Substitutions in a minibinder against a Solanum pentatricopeptide repeat protein

The target is a pentatricopeptide repeat-containing protein from Solanum.

Target sequence: MEVESLKLFEQFQEIGLKPDKLTFPIVLKICGHCLMIGTGGSLHLMAVKSGFSSDLHVNNTLLRMYARFGLIRFARQLFDEMLERDIVSWSSMMAAYVHWSDT

Starting binder sequence: PESPEERRRRAIAAFVNSMSPEQLRRMADQLEELIANEEKSKNPNVQKIMKLLARILLRAHEKYPGLLSEEEARRARAVLQ

The predicted pose of the binder on its target:
């Protein structure tokens, strides 16, 4: 798990992918849908280091990613730390609790 | 010393070997979604993402015959052109 996530992350960097408001949500969505937990965590750190930690769209995508992983406590921690929340933030957390409470 | 292409090939092979067919199938669905989205697919950085996914999935298709349909494989190869 850790080894494969580092290699994919390195491949993203080798192709010259620069973090921006369009590409971060796309790669985070891929990680969430493909259950690539390690790569997703590395991209989260890159988003913070690149100055996107206050970007609402990036944060909402991170919420959904962590929820797809089943890491509800991490998603809730992010939700509590966000400077701004909108209807997507709230609906994403509620949908996550509903989904994982049924299992 | 290993060339950049050899390093990439080795890294992609290792990545494919660490993934389940289920995860790879889900990744194929993500590439198809990007290919179908004309707005996103025009972006050069999205193109870079699509090319990386295509390399991964074509290698995975070699390991798992039937992972991609013929049409999906053709579209993945077209992404790399």
């Amino acid at each position: 798990m850790e080894v494969e996530s580092l290699k994919l992350f390195e491949q993203f960097q080798e192709i010259g992918l620069k973090p921006d408001k369009l590409t971060f949500p796309i790669v985070l969505k891929i990680c969430g849908h493909c259950l690539m937990i390690g790569t997703g965590g590395s991209l989260h750190l890159m988003a913070v280091k690149s100055g996107f930690s206050s970007d609402l769209h990036v944060n909402n995508t991170l919420l959904r990613m962590y929820a797809r992983f089943g890491l509800i406590r991490f998603a809730r921690q992010l939700f509590d730390e966000m400077l701004e929340r909108d209807i997507v933030s709230w609906s994403s957390m509620m949908a996550a609790y509903v989904h994982w409470s049924d299992t | 010393p290993e060339s950049p292409e050899e390093r990439r090939r080795r890294a992609i092979a290792a990545f494919v070997n660490s993934m389940s067919p289920e995860q790879l199938r889900r990744m194929a669905d993500q590439l198809e979604e990007l290919i179908a989205n004309e707005e996103k697919s025009k972006n050069p950085n999205v193109q870079k993402i699509m090319k990386l996914l295509a390399r991964i999935l074509l290698r995975a298709h070699e390991k798992y015959p039937g992972l991609l349909s013929e049409e999906e494989a053709r579209r993945a190869r077209a992404v790399l052109q």

Every structure and outcome here is a computed prediction, plausible but untested by measurement.

Round 1. We begin with two substitutions in the binder, E to M at position 33 in helix 2 and L to Y at position 52 in helix 4. The starting design has no reliable placement on the target, so neither old residue has contacts we can name. With these swapped in, does the binder hold on any differently? Yes, its predicted hold weakens. The variant cannot be placed either, which leaves the cause open, and the start remains our working design.

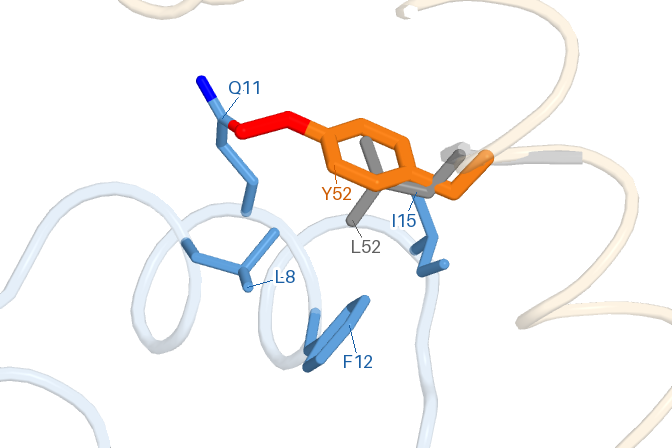
L to Y at position 52 near target L8, Q11, F12 and I15, with the old side chain gray, the new one orange and target residues blue. Dashes in these pictures mark polar contacts in a single prediction; the text counts only contacts that most of the models share.

Round 2. Still without contacts to go on, we try F to I at position 15 in helix 1 and Q to M at position 23 in helix 2. Is binding preserved, improved or reduced? Greatly improved, the prediction says, and this becomes the working design. Binder I15 rests against target K7 and L8, and binder M23 against target M1. The smaller, branched isoleucine may fit where a ring cannot, though this round does not separate the two substitutions.

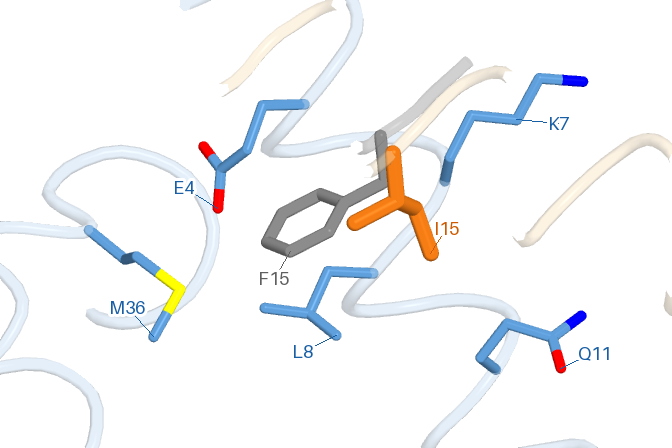
F to I at position 15, with target K7, L8 and Q11.

Round 3. In helix 1, binder R7 has no lasting partner, while I15 touches target K7 and L8. Is R to E at position 7, with I to F at position 15, an improvement? No, it is a large predicted regression, with no dependable pose. The returning ring is a suspect, but the charge reversal could also matter.

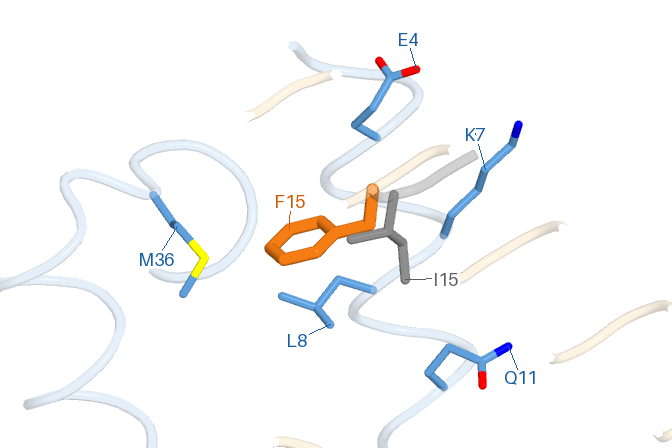
I to F at position 15, with target K7, L8 and Q11.

Round 4. Binder S18 in helix 1 lies against target E4, and binder L34 in helix 2 against target I26. If S to N at position 18 and L to F at position 34 were the only differences, would binding stay the same? No, it would be expected to fall sharply. The binder's placement becomes uncertain, perhaps because the larger side chains crowd their neighbors.

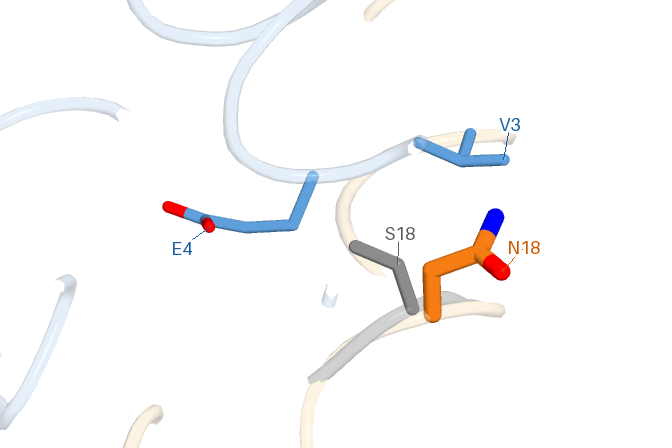
S to N at position 18, overlaid on the earlier pose beside target V3 and E4.

Round 5. Binder Q30 in helix 2 meets target I30 and H33, and binder L52 meets target Q11, F12 and I15. If we swap Q to Y at position 30 and L to R at position 52, does the hold change? Yes, it is predicted to be far weaker, and no clear pose emerges. Burying arginine's charge in a largely nonpolar patch is probably costly, and tyrosine's bulk may add to the cost.

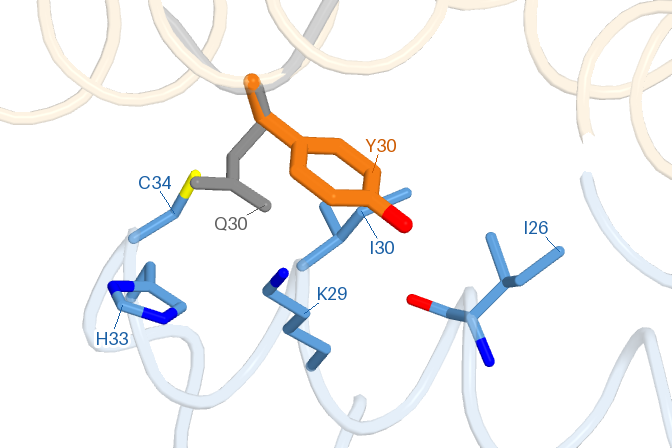
Q to Y at position 30, overlaid on the earlier pose beside target I30 and H33.

Round 6. Binder I15 touches target K7 and L8, and the binder's loop residue M19 touches target M36. Is binding preserved, improved or reduced after I to F at position 15 and M to Q at position 19? Much reduced, as modelled. The phenylalanine reaches target L8 and M36, but the glutamine finds no steady partner and binder A14 leaves target K7. The ring may displace helix 1, while the polar glutamine gives up a nonpolar contact.

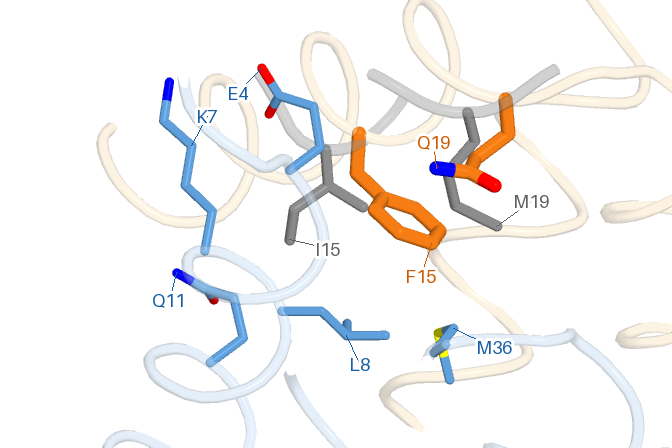
I to F at position 15 and M to Q at position 19, with target K7, L8 and M36.

Round 7. Binder A11 in helix 1 sits against target Q11. Does A to Y at position 11 improve binding? No, predicted binding is about the same, so we keep alanine. The tyrosine touches target K7, E10 and Q11 and hydrogen bonds to E10, which also gains a salt bridge with binder R7. These polar contacts may only repay the cost of displacing water.

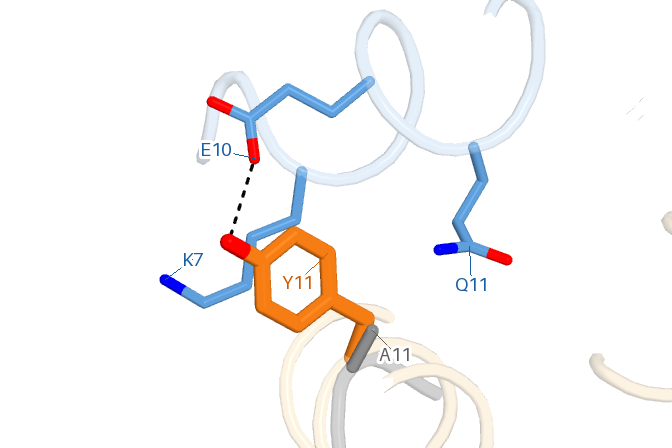
A to Y at position 11, with target K7, E10 and Q11.

Round 8. Binder M27 in helix 2 contacts target C34, and binder N43, in a loop, contacts target L22. With only M to H at position 27 and N to H at position 43, would binding be unchanged? No, computed binding drops steeply, leaving no trustworthy pose. Rigid, polar histidine may be a poor replacement for flexible methionine, although the loop substitution could be responsible too.

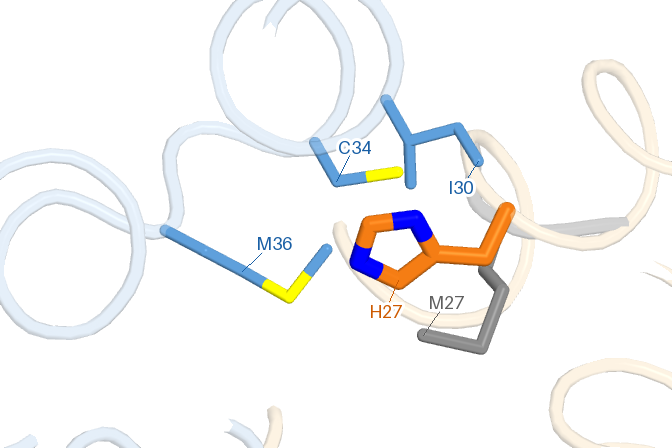
M to H at position 27, overlaid on the earlier pose beside target I30, C34 and M36.

Round 9. Along helix 2, binder R26 grazes target H33, C34 and L35, and binder E33 forms a salt bridge with target K29. Does the binder hold differently with R to L at position 26 and E to Y at position 33? Yes, its modelled hold loosens. The leucine settles on target C34, but the tyrosine has no stable contact, so the lost charge pair is a plausible cause.

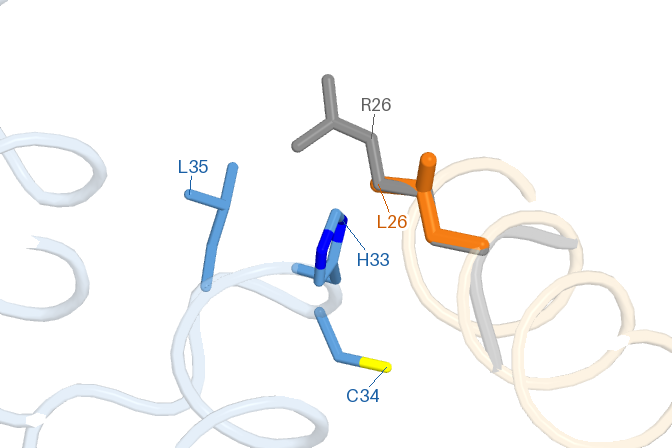
R to L at position 26, with target H33, C34 and L35.

Round 10. Binder A14 in helix 1 touches target K7, and binder M27 touches target C34. Is binding preserved, improved or reduced by A to W at position 14 with M to I at position 27? Heavily reduced, by prediction. Yet both positions keep their partners and the tryptophan adds target V3, so the contacts do not explain the loss.

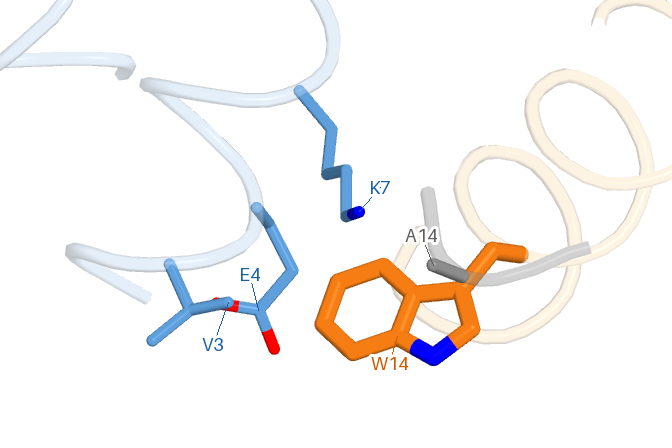
A to W at position 14, with target V3, E4 and K7.

Round 11. Binder A76 in helix 5 makes no consistent contact with the target. Is A to V at position 76 an improvement? Yes, predicted binding improves, and valine joins the working design. It has no steady target contact either, so the interface offers no explanation. It might help the binder's own helices pack together.

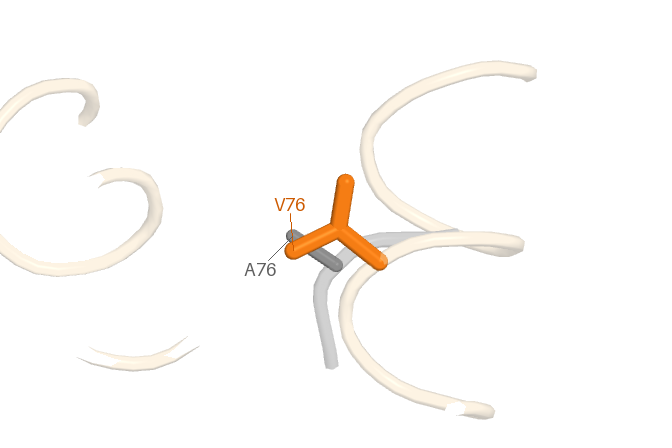
A to V at position 76, with no target residue near enough to draw.

Round 12. Binder I15 still lies against target K7 and L8. If I to Y at position 15 were the only difference, would binding stay the same? No, it is predicted to decrease greatly. Tyrosine keeps both partners, but binder A14 loses target K7 and binder M19 loses target M36. This lone substitution supports the idea that a ring here pushes neighboring residues off the target.

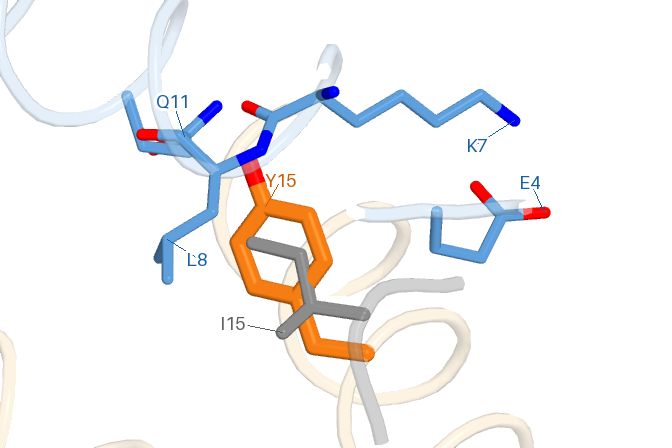
I to Y at position 15, with target K7, L8 and Q11.

Round 13. Take binder I15 again, on target K7 and L8, along with binder L34, on target I26. If we swap I to R at position 15 and L to A at position 34, does the hold change? Yes, the computed hold is far weaker, with no settled pose. One nonpolar side chain becomes charged and the other shrinks, probably undermining both contacts.

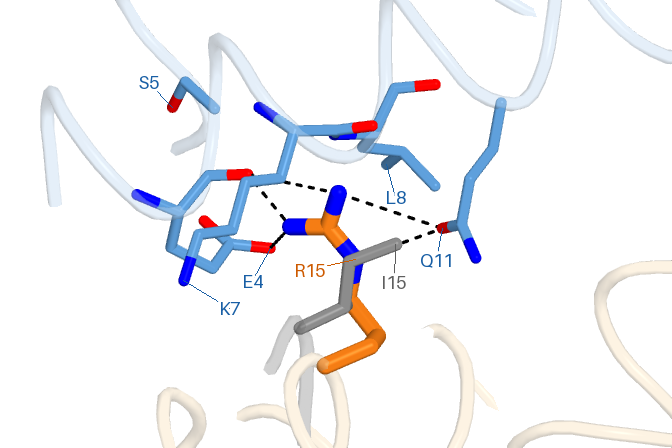
I to R at position 15, with target E4, K7, L8 and Q11.

Round 14. Binder M23 now just brushes target C34 and M36, while binder I49 in helix 4 nestles among target L17, T23, I26 and V27. Is binding preserved, improved or reduced following M to E at position 23 and I to E at position 49? Severely reduced in the prediction, and the binder cannot be reliably placed. A charge in the mostly nonpolar surroundings of position 49 seems the likelier cause, though neither substitution is tested alone.

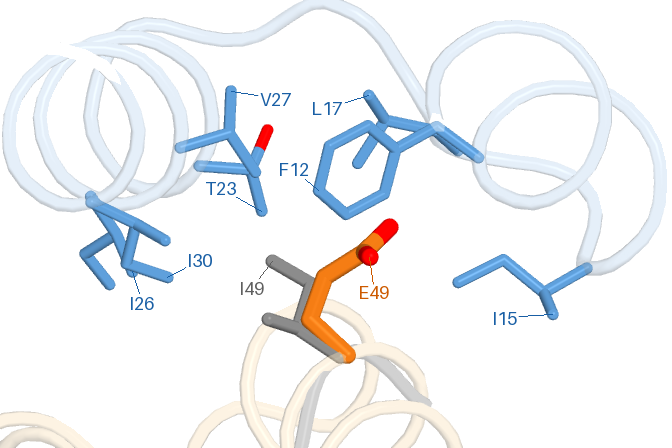
I to E at position 49, overlaid on the earlier pose beside target L17, T23, I26 and V27.

Round 15. Binder L34 leans on target I26. Does L to N at position 34 improve binding? No, it is a predicted regression. Asparagine loses that contact and the binder shifts. Its R7 forms a salt bridge with target E14 and its R8 meets target I15, but its A14 and I15 leave target K7 and its Q30 leaves target I30. Leucine's nonpolar contact appears to help anchor the pose.

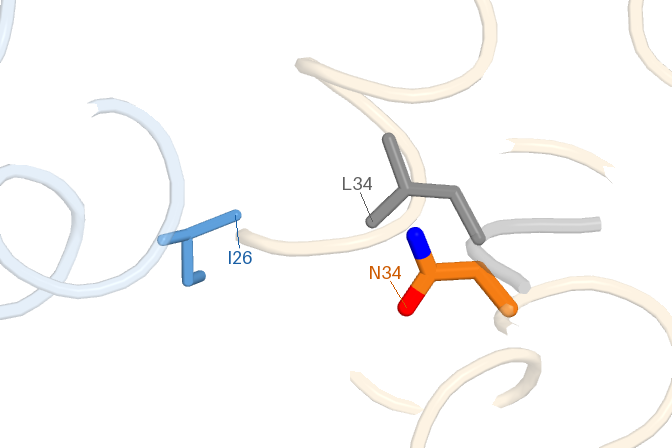
L to N at position 34, with target I26.

Round 16. Binder M23 skims target C34 and M36, and binder N45 in helix 4 touches target T23. Would binding stay the same with only M to Q at position 23 and N to H at position 45? No, it is predicted to increase, and both enter the working design. The glutamine hydrogen bonds to the backbone of target C34 and L35, and the histidine to target D20. The pose shifts, so helix 1 gives up contacts with target E4 and K7 and gains others with Q11 and F12. Either the new bonds or the new seating could explain the gain. Since Q23 is the starting residue, its return also suggests that isoleucine mattered more in round 2.

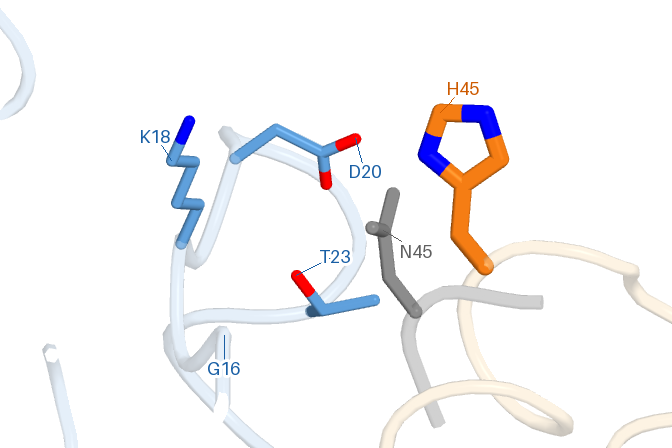
N to H at position 45, with target D20 and T23.

Round 17. Binder M27 now rests on target F12, and binder Q30 on target I30 and H33. Does the binder hold differently with M to F at position 27 and Q to Y at position 30? Yes, it is expected to hold far less well, and its placement is unresolved. Two rings a helical turn apart may overfill this face of helix 2.

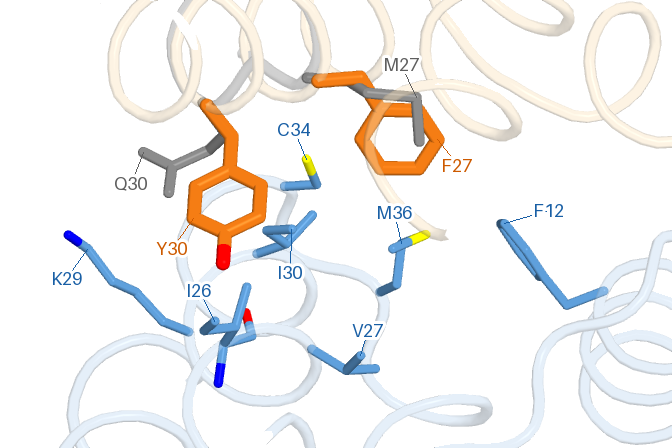
M to F at position 27 and Q to Y at position 30, overlaid on the earlier pose beside target F12, I30 and C34.

Round 18. Binder Q30 touches target I30 and H33, and binder V46 in helix 4 touches target I26. Is binding preserved, improved or reduced after Q to Y at position 30 and V to I at position 46? Greatly reduced, as computed. The tyrosine keeps only target H33, and the isoleucine has no steady partner. Binder M19, I49 and L53 gain contacts, but binder Q23 and R26 lose their hydrogen bonds to the target backbone from H33 to L35. The added bulk may pry those bonds apart.

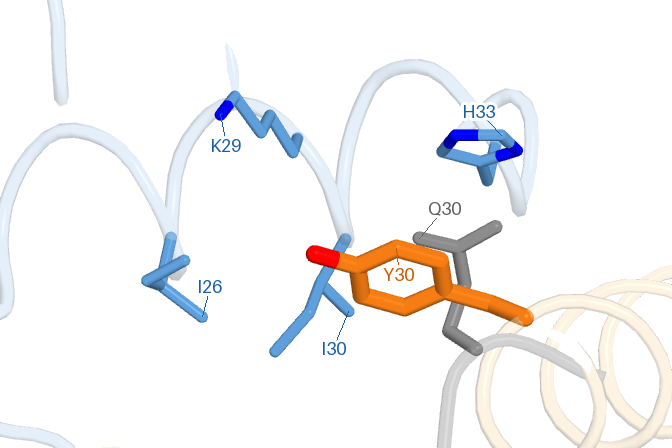
Q to Y at position 30, with target I26, K29, I30 and H33.

Round 19. Binder I15 now sits among the target's L8, Q11, F12 and I15, and binder H45 hydrogen bonds to target D20. Is I to A at position 15, with H to F at position 45, an improvement? No, it is a large predicted regression, without a credible pose. Alanine probably leaves a gap, and phenylalanine's side chain cannot supply the hydrogen bond.

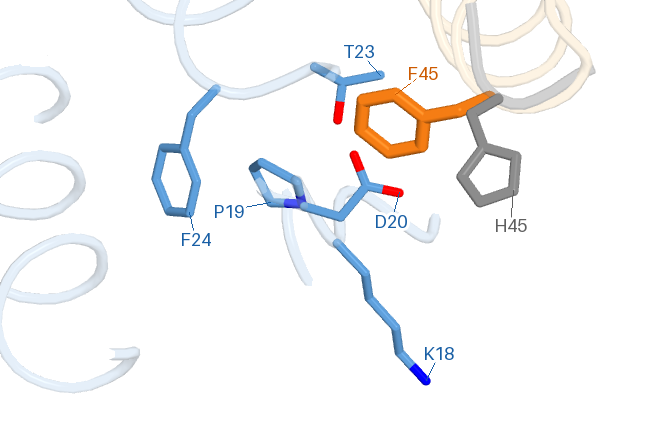
H to F at position 45, overlaid on the earlier pose beside target D20, T23 and F24.

The best design is the one from round 16, predicted to bind far better than the start. It carries F to I at position 15, N to H at position 45 and A to V at position 76.

Final binder sequence: PESPEERRRRAIAAIVNSMSPEQLRRMADQLEELIANEEKSKNPHVQKIMKLLARILLRAHEKYPGLLSEEEARRVRAVLQ

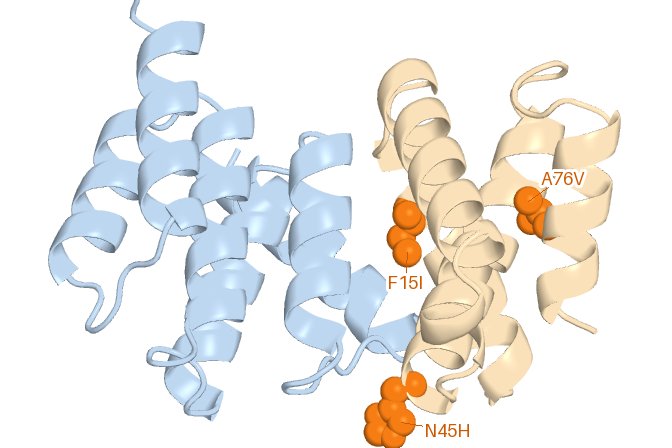
The final complex, with the target pale blue, the binder pale orange and side chains that differ from the start as orange spheres.

So what does this target want? The predictions favor medium-sized nonpolar side chains against its hydrophobic surface. Binder I15, M27, L52 and I56 together cover target L8, F12, I15 and L17, while binder L34, V46 and I49 cover target I26 and V27, and binder M19 meets target M36. The evidence is most direct for isoleucine at position 15 and leucine at position 34, each tested by a lone substitution.

Around that core, the favored design has polar side chains with definite partners: binder Q23 and R26 on the target backbone from H33 to L35, binder H45 on target D20, and binder E33 on target K29. Valine at position 76 is favored without any steady target contact.

The predictions argue against an aromatic ring at position 15 and asparagine at position 34. Less directly, since the substitutions come in pairs, they also discourage tyrosine at position 30, replacing binder M27, and charges at positions 15, 49 and 52. Extra contacts alone, as with tyrosine at position 11, need not improve predicted binding.